The target was the bacterial N-acetyltransferase GCN5: MSYQIRPFRPADTQGVVDLIIPIQQGEFGVPVTLQDQPDLLDIENFYQRQGGFWVAEAEGRIIGSIALIRFGTAQAALRKMFVAAPWRGRAHGVGQALLETLLAQARAQGIVEITLGTVEILRAACRFYEKNGFVAVAKADLPPAYPRMAVDTLFYQLRLS

The starting design was a 90-residue minibinder: MKVSLEDLSPRDREAILRIAREAARLLREWLRERGGREAREEDFELHIYKVNENIYAIILYAKVEEGFYPYAIARYNARTGEFKILQVGA

Backbone model:
Amino acid sequence: MSYQIRPFRPADTQGVVDLIIPIQQGEFGVPVTLQDQPDLLDIENFYQRQGGFWVAEAEGRIIGSIALIRFGTAQAALRKMFVAAPWRGRAHGVGQALLETLLAQARAQGIVEITLGTVEILRAACRFYEKNGFVAVAKADLPPAYPRMAVDTLFYQLRLS
Amino acid sequence: MKVSLEDLSPRDREAILRIAREAARLLREWLRERGGREAREEDFELHIYKVNENIYAIILYAKVEEGFYPYAIARYNARTGEFKILQVGA
Repeated sequence: MSYQIRPFRPADTQGVVDLIIPIQQGEFGVPVTLQDQPDLLDIENFYQRQGGFWVAEAEGRIIGSIALIRFGTAQAALRKMFVAAPWRGRAHGVGQALLETLLAQARAQGIVEITLGTVEILRAACRFYEKNGFVAVAKADLPPAYPRMAVDTLFYQLRLS
Repeated sequence: MKVSLEDLSPRDREAILRIAREAARLLREWLRERGGREAREEDFELHIYKVNENIYAIILYAKVEEGFYPYAIARYNARTGEFKILQVGA
């Protein structure tokens, strides 16, 4: 394989920022900056202490990310799912490998329900989640404690048996 | 870049601590109203990051129930003294 999936380390911070911010601003057209996402400056405590944050690394570069954050005894949110454009739609399956890593950890932690939010223009992400068993849910049906981002317009949920 | 309280000017340190204390007070009040356990000083962690020359990101973590959560998130502008609340939990 030309990449590996591993847990985030503090030294990866700039690489993660360099992956995520250009995708949000350039591809998605979302006017967010790093100062709007202080979670990216404290990934160890924000995500890893009670969930997880994983990166895909190829040749010393961060080319993918995914995060798990618990918000209830058996409920968690999926966040920060990004893959660098050159690594998408290839036989390497970076997004799938990141998701499978997150799901394995979620099961090990006793999580039975994973919720995520996204935006409508990210159609490829929506199809990816649907192929993996996520089901669209209405905003009104979200768990009350789910930490909803204001920019999200679509929501998906996966139940782990 | 993570910043310790000792590295801040006295003015900026006091401003950030005031907001952190208020957030902690609100959480204690919220827990009391729901019959939850009394939140203690060791249940909070204050993390401060310098985003750029004038902007600090502030995260107050709290241990609530069975989790460790970012209870309050704020942005502090050291040039203007202004805060923007980005998240207050529960």

The binder's four-stranded sheet lay against a largely helical stretch of the target, from Gln35 to Gln50, where nonpolar Pro38 and Phe46 sat among polar residues such as Asp36, Asp42 and Arg49. All structures and outcomes here were computed, and none came from an experiment. Each mutant was made from the running best and compared with it.

## Mutant 1: Y61K

Binder Tyr61, on strand 2, hydrogen-bonded to target Asp42 and lay against Asp42, Asn45 and Phe46. Following Y61K, the binder was predicted to bind less tightly. The complex could not be modelled reliably, but lysine probably made a poor substitute for the ring and its hydroxyl.

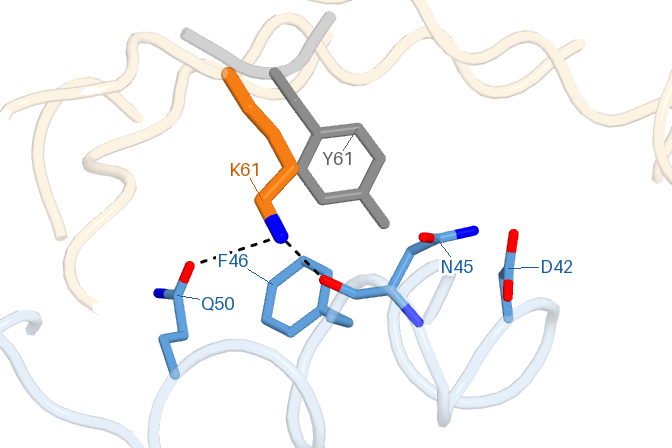
Y61K beside target Asp42, Asn45, Phe46 and Gln50, with the old side chain gray, the new one orange and target residues blue. Each close-up shows one of several predicted models, with close polar atoms joined by dashes; a bond that most other predictions lack is treated as absent in the text.

## Mutant 2: E66S

Glu66, in a binder loop, only grazed target Thr73. E66S left the design about as good a binder in the prediction, and was not kept. Serine merely brushed target Gln50, suggesting that neither side chain contributed much.

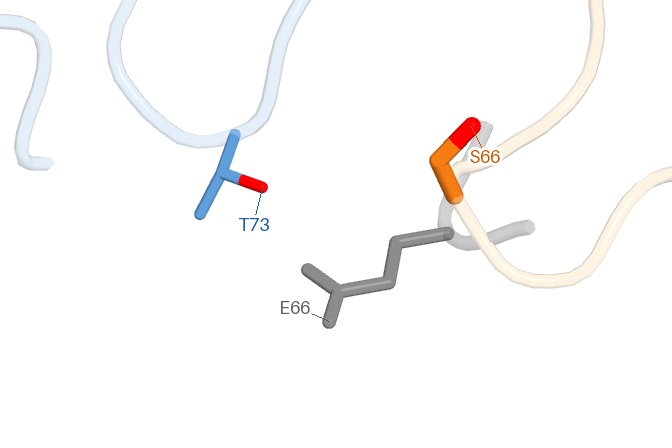
E66S near target Thr73.

## Mutant 3: Y61R

Arginine replaced binder Tyr61 over target Asp42, Asn45 and Phe46. The computed outcome against the running best was a large loss. No dependable binding geometry emerged, and any attraction to Asp42 apparently failed to compensate for the missing tyrosine.

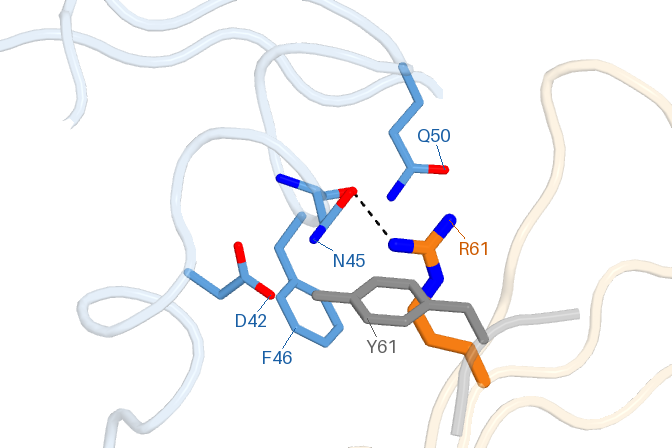
Y61R with target Asp42, Asn45, Phe46 and Gln50.

## Mutant 4: Y61V

Y61V put a small, branched side chain where the same tyrosine had met target Asp42, Asn45 and Phe46. Predicted affinity was far lower than that of the running best. The binder's placement was again uncertain. Valine suits strands, but presumably lacked the reach and hydrogen bonding of tyrosine.

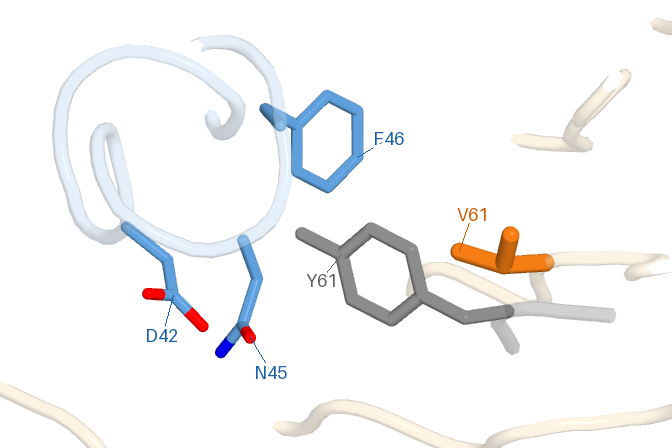
Y61V with target Asp42, Asn45 and Phe46.

## Mutant 5: I73Q

Binder Ile73, on strand 3, rested against target Pro38 and Phe46. The expected effect of I73Q on affinity was strongly beneficial, and this mutant became the running best. Glutamine kept both contacts and added a hydrogen bond to the backbone of target Asp39, so it probably suited a spot where nonpolar surface bordered exposed backbone. Binder Ala90 also gained a backbone hydrogen bond to target Arg79 and contact with Pro147, while binder Phe68 lost its backbone bond to target Gln50.

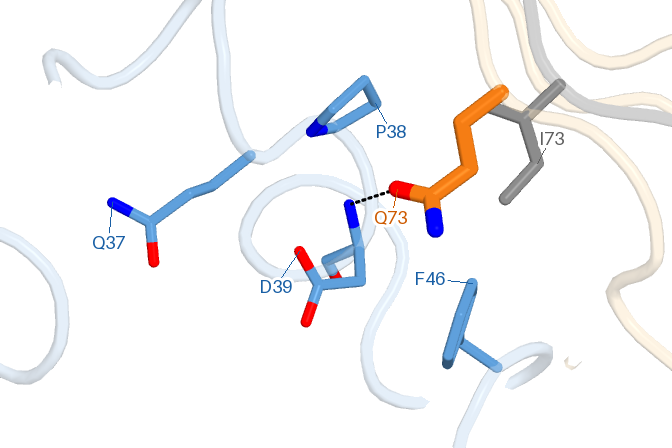
I73Q among target Gln37, Pro38, Asp39 and Phe46.

## Mutant 6: R75K

Further along strand 3, binder Arg75 touched target Gln35 and formed a salt bridge with Asp36. Following R75K, tighter binding was predicted, and the edit was carried forward with I73Q. Lysine preserved both interactions and hydrogen-bonded to Gln35, perhaps because its shorter chain placed the charged group more favorably. The salt bridge from binder Glu45 to target Arg49 was lost.

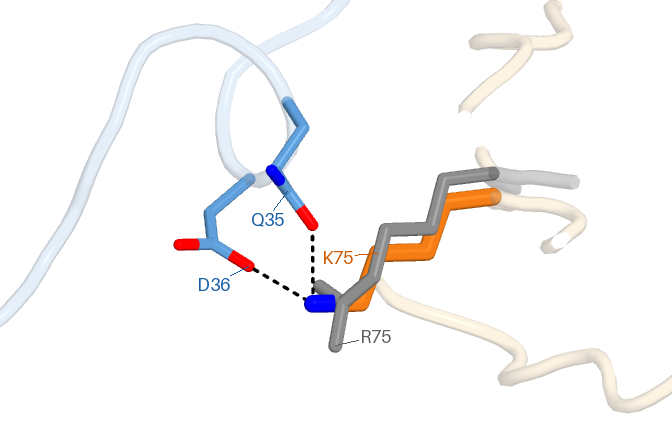
R75K with target Gln35 and Asp36.

## Mutant 7: W30Y

Binder Trp30, on helix 1, had no consistent contact with the target. W30Y left predicted binding essentially unchanged, and the running best stood. Tyrosine likewise found no lasting partner, which may explain the tie. The bond from binder Gln73 to the target's Asp39 backbone, absent from the model of the running best, reappeared.

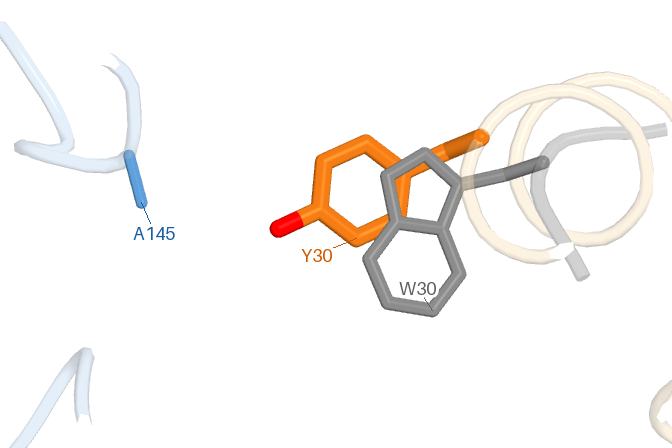
W30Y and target Ala145.

## Mutant 8: Q87L

Binder Gln87, on strand 4, lightly touched target Pro147, Arg148 and Met149. The modelled outcome for Q87L was a loss. Leucine only skimmed target Arg79 and Arg148, and the cost may have been indirect: binder Pro70 lost contact with target Phe46 and Ile69, while binder Phe68 and Tyr69 rearranged their contacts.

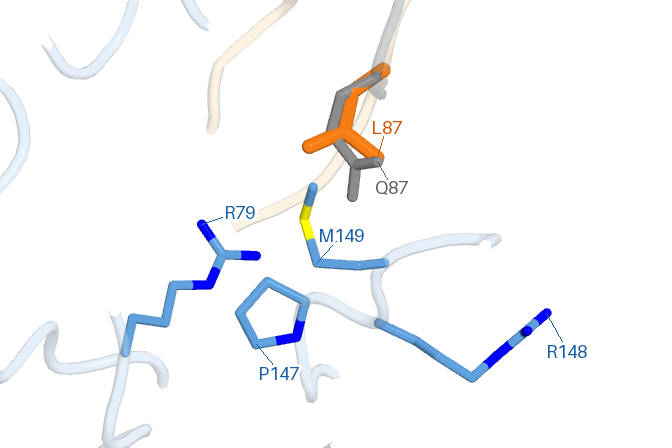
Q87L near target Arg79, Pro147, Arg148 and Met149.

## Mutant 9: Y49I + K75R

Binder Tyr49, on strand 1, lay against target Leu41 and Asp42 and hydrogen-bonded to the latter, while binder Lys75 engaged target Gln35 and Asp36. The predicted affinity of Y49I + K75R was lower than that of the running best. Both new residues kept the packing, and arginine kept the salt bridge, but their hydrogen bonds to Asp42 and Gln35 were missing. Either loss could have mattered, and a restored bridge from binder Glu45 to target Arg49 seemingly did not compensate.

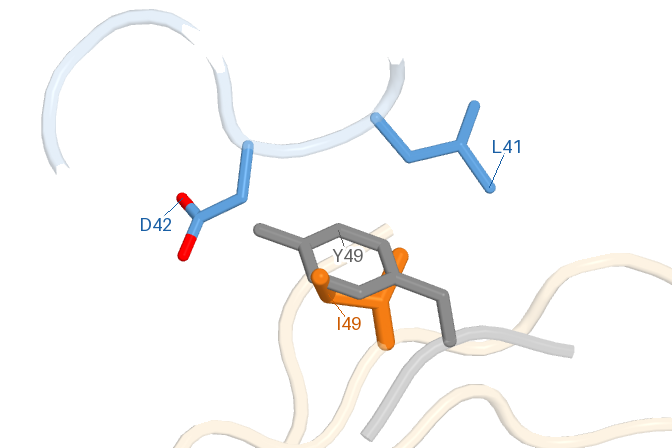
Y49I with target Leu41 and Asp42.

## Mutant 10: Q73A + Q87N

These edits shortened binder Gln73, which covered target Pro38 and Phe46, and binder Gln87, at the fringe of target Pro147 to Met149. Their expected effect on affinity was severely detrimental. Ala73 reached only Pro38, and Asn87 scarcely met Arg148. Binder Ala57 and Ile59 also lost their packing against target Pro38 and Phe46, respectively. Poorer coverage of this patch was a plausible cause, although neither edit was tested alone.

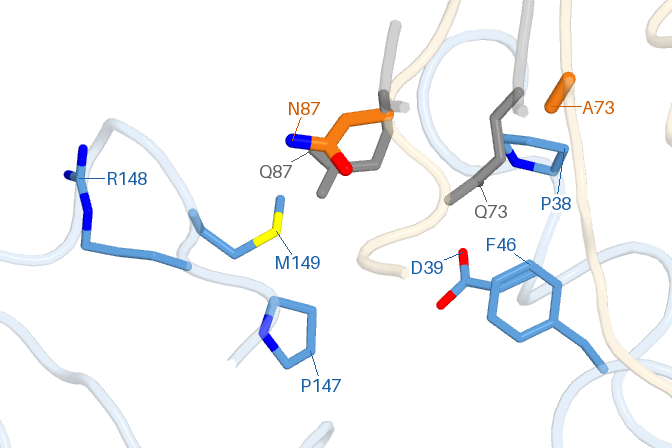
Q73A + Q87N with target Pro38, Asp39, Phe46 and Pro147 to Met149.

## Mutant 11: Y61R

Y61R was now made alongside I73Q + R75K, where binder Tyr61 still bonded to target Asp42 and touched Asn45 and Phe46. Following the edit, the binder was predicted to bind far less tightly. Arginine touched Phe46 and hydrogen-bonded to the Asn45 backbone, but sat near the like charge of target Arg49. The binder shifted, and its His47 also lost a hydrogen bond to Asp42. Repulsion may thus have compounded the loss of tyrosine.

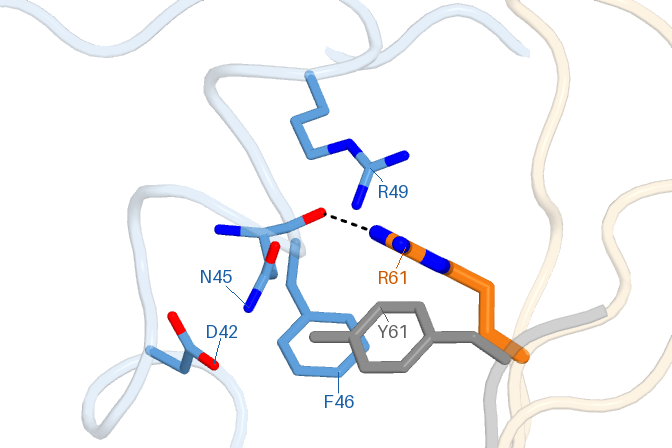
Y61R with target Asp42, Asn45, Phe46 and Arg49.

## Mutant 12: I59H

Binder Ile59, on strand 2, sat against target Pro38 and Phe46. I59H left the design a much weaker binder in the prediction. Histidine touched Pro38 and hydrogen-bonded to its backbone, but gave up Phe46. The binder moved, and its His47 and Tyr61 both lost their bonds to target Asp42. A flat, polar ring probably fitted this nonpolar space poorly.

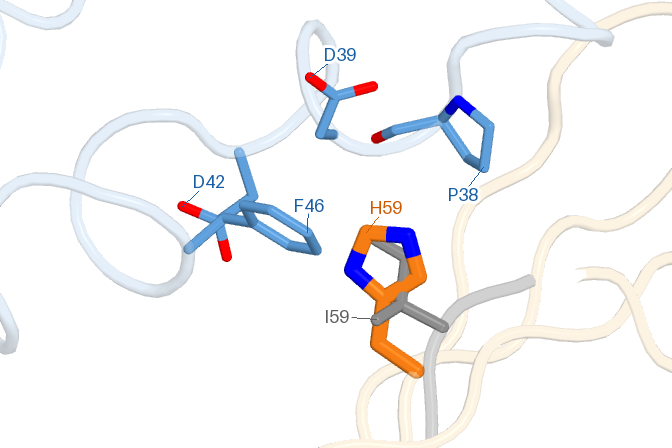
I59H among target Pro38, Asp39, Asp42 and Phe46.

## Mutant 13: G36F

Gly36, in the loop after the binder's first helix, made no persistent target contact. The computed outcome for G36F was a gain, giving a new running best. Phenylalanine lay against target Ala145, and binder Arg34 hydrogen-bonded to the backbone of target Pro144, suggesting a benefit from extending the interface onto this target loop. Among other changes, binder Glu45 regained its bridge to target Arg49, while binder Pro70 lost contact with target Phe46 and Ile69.

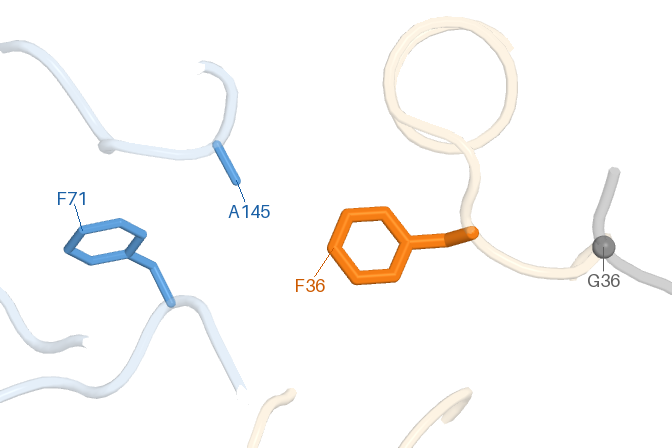
G36F with target Phe71 and Ala145, the old binder overlaid on the new pose.

## Mutant 14: G89D

Gly89, in the binder's C-terminal tail, just reached target Pro147. The G89D mutant's predicted affinity was far lower than that of the running best. Aspartate found no stable partner, and binder Tyr69, Tyr71 and Gln87 lost interactions with target Gln50, Arg79 and Met149, respectively. The tail may have needed glycine's small size or flexibility, or tolerated a negative charge poorly.

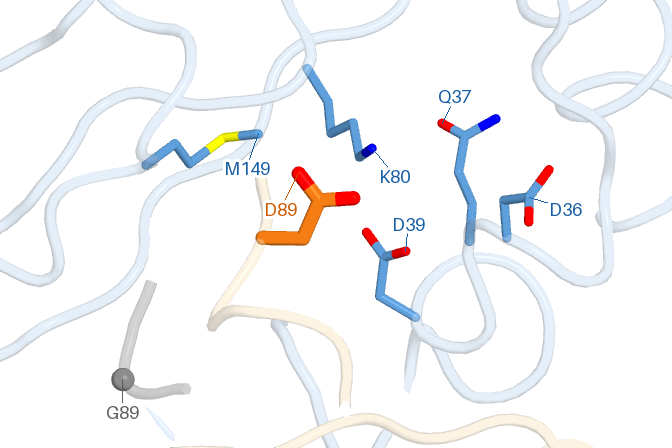
G89D with target Asp36, Gln37, Asp39, Lys80 and Met149, the old binder overlaid on the new pose.

## Mutant 15: W30Y + Y71P

Binder Trp30 by now touched target Ala145, while binder Tyr71, on strand 3, met target Phe46 and hydrogen-bonded to Arg79. The expected effect of W30Y + Y71P on affinity was beneficial, and both edits were kept. Tyr30 hydrogen-bonded to the Ala145 backbone, and Pro71 retained Phe46 without the Arg79 bond. Binder Glu65 gained a salt bridge to target Arg70 and binder Ala90 reached target Ile69, although binder Arg34 lost its bond to target Pro144. W30Y, neutral earlier, may have become useful once its helix reached the target, but its share could not be separated from that of Y71P.

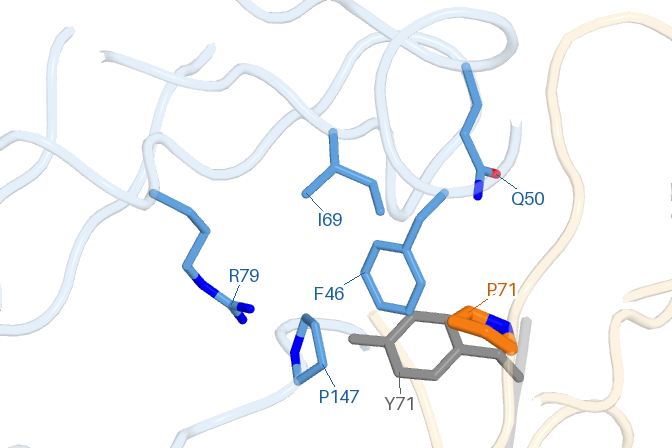
Y71P with target Phe46, Gln50, Ile69, Arg79 and Pro147.

## The best design and the target's preferences

The best design carried W30Y + G36F + Y71P + I73Q + R75K and had a confidently modelled interface, with predicted binding far better than at the start.

Its sequence was: MKVSLEDLSPRDREAILRIAREAARLLREYLRERGFREAREEDFELHIYKVNENIYAIILYAKVEEGFYPPAQAKYNARTGEFKILQVGA

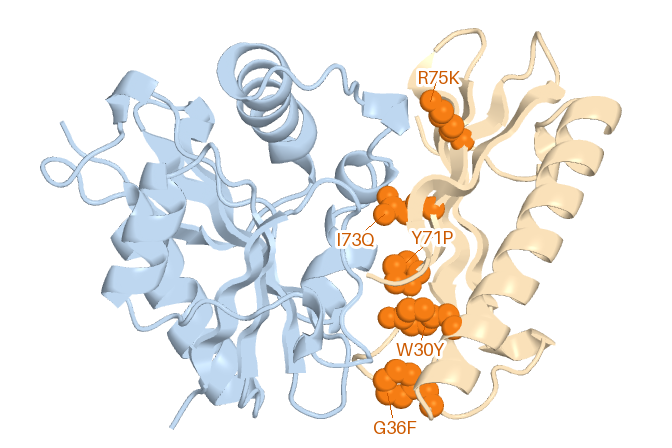
The final complex, with the target pale blue, the binder pale orange and side chains that differ from the start as orange spheres.

The predictions favored a sheet that covered target Pro38 and Phe46 while hydrogen-bonding to Asp42 through binder His47, Tyr49 and Tyr61. On the binder, they preferred tyrosine at 61, nonpolar isoleucine at 59, glutamine at 73 for packing with a polar tip, and lysine over arginine at 75, opposite target Asp36. At the rim, they favored phenylalanine at 36 against target Ala145 and, as a pair, tyrosine at 30 and proline at 71.

They disfavored lysine, arginine or valine at binder position 61, histidine at 59, leucine at 87 and aspartate at 89, as well as Y49I + K75R and Q73A + Q87N. New hydrogen bonds accompanied better predicted binding only where the central packing and the bonds to target Asp42 were largely preserved.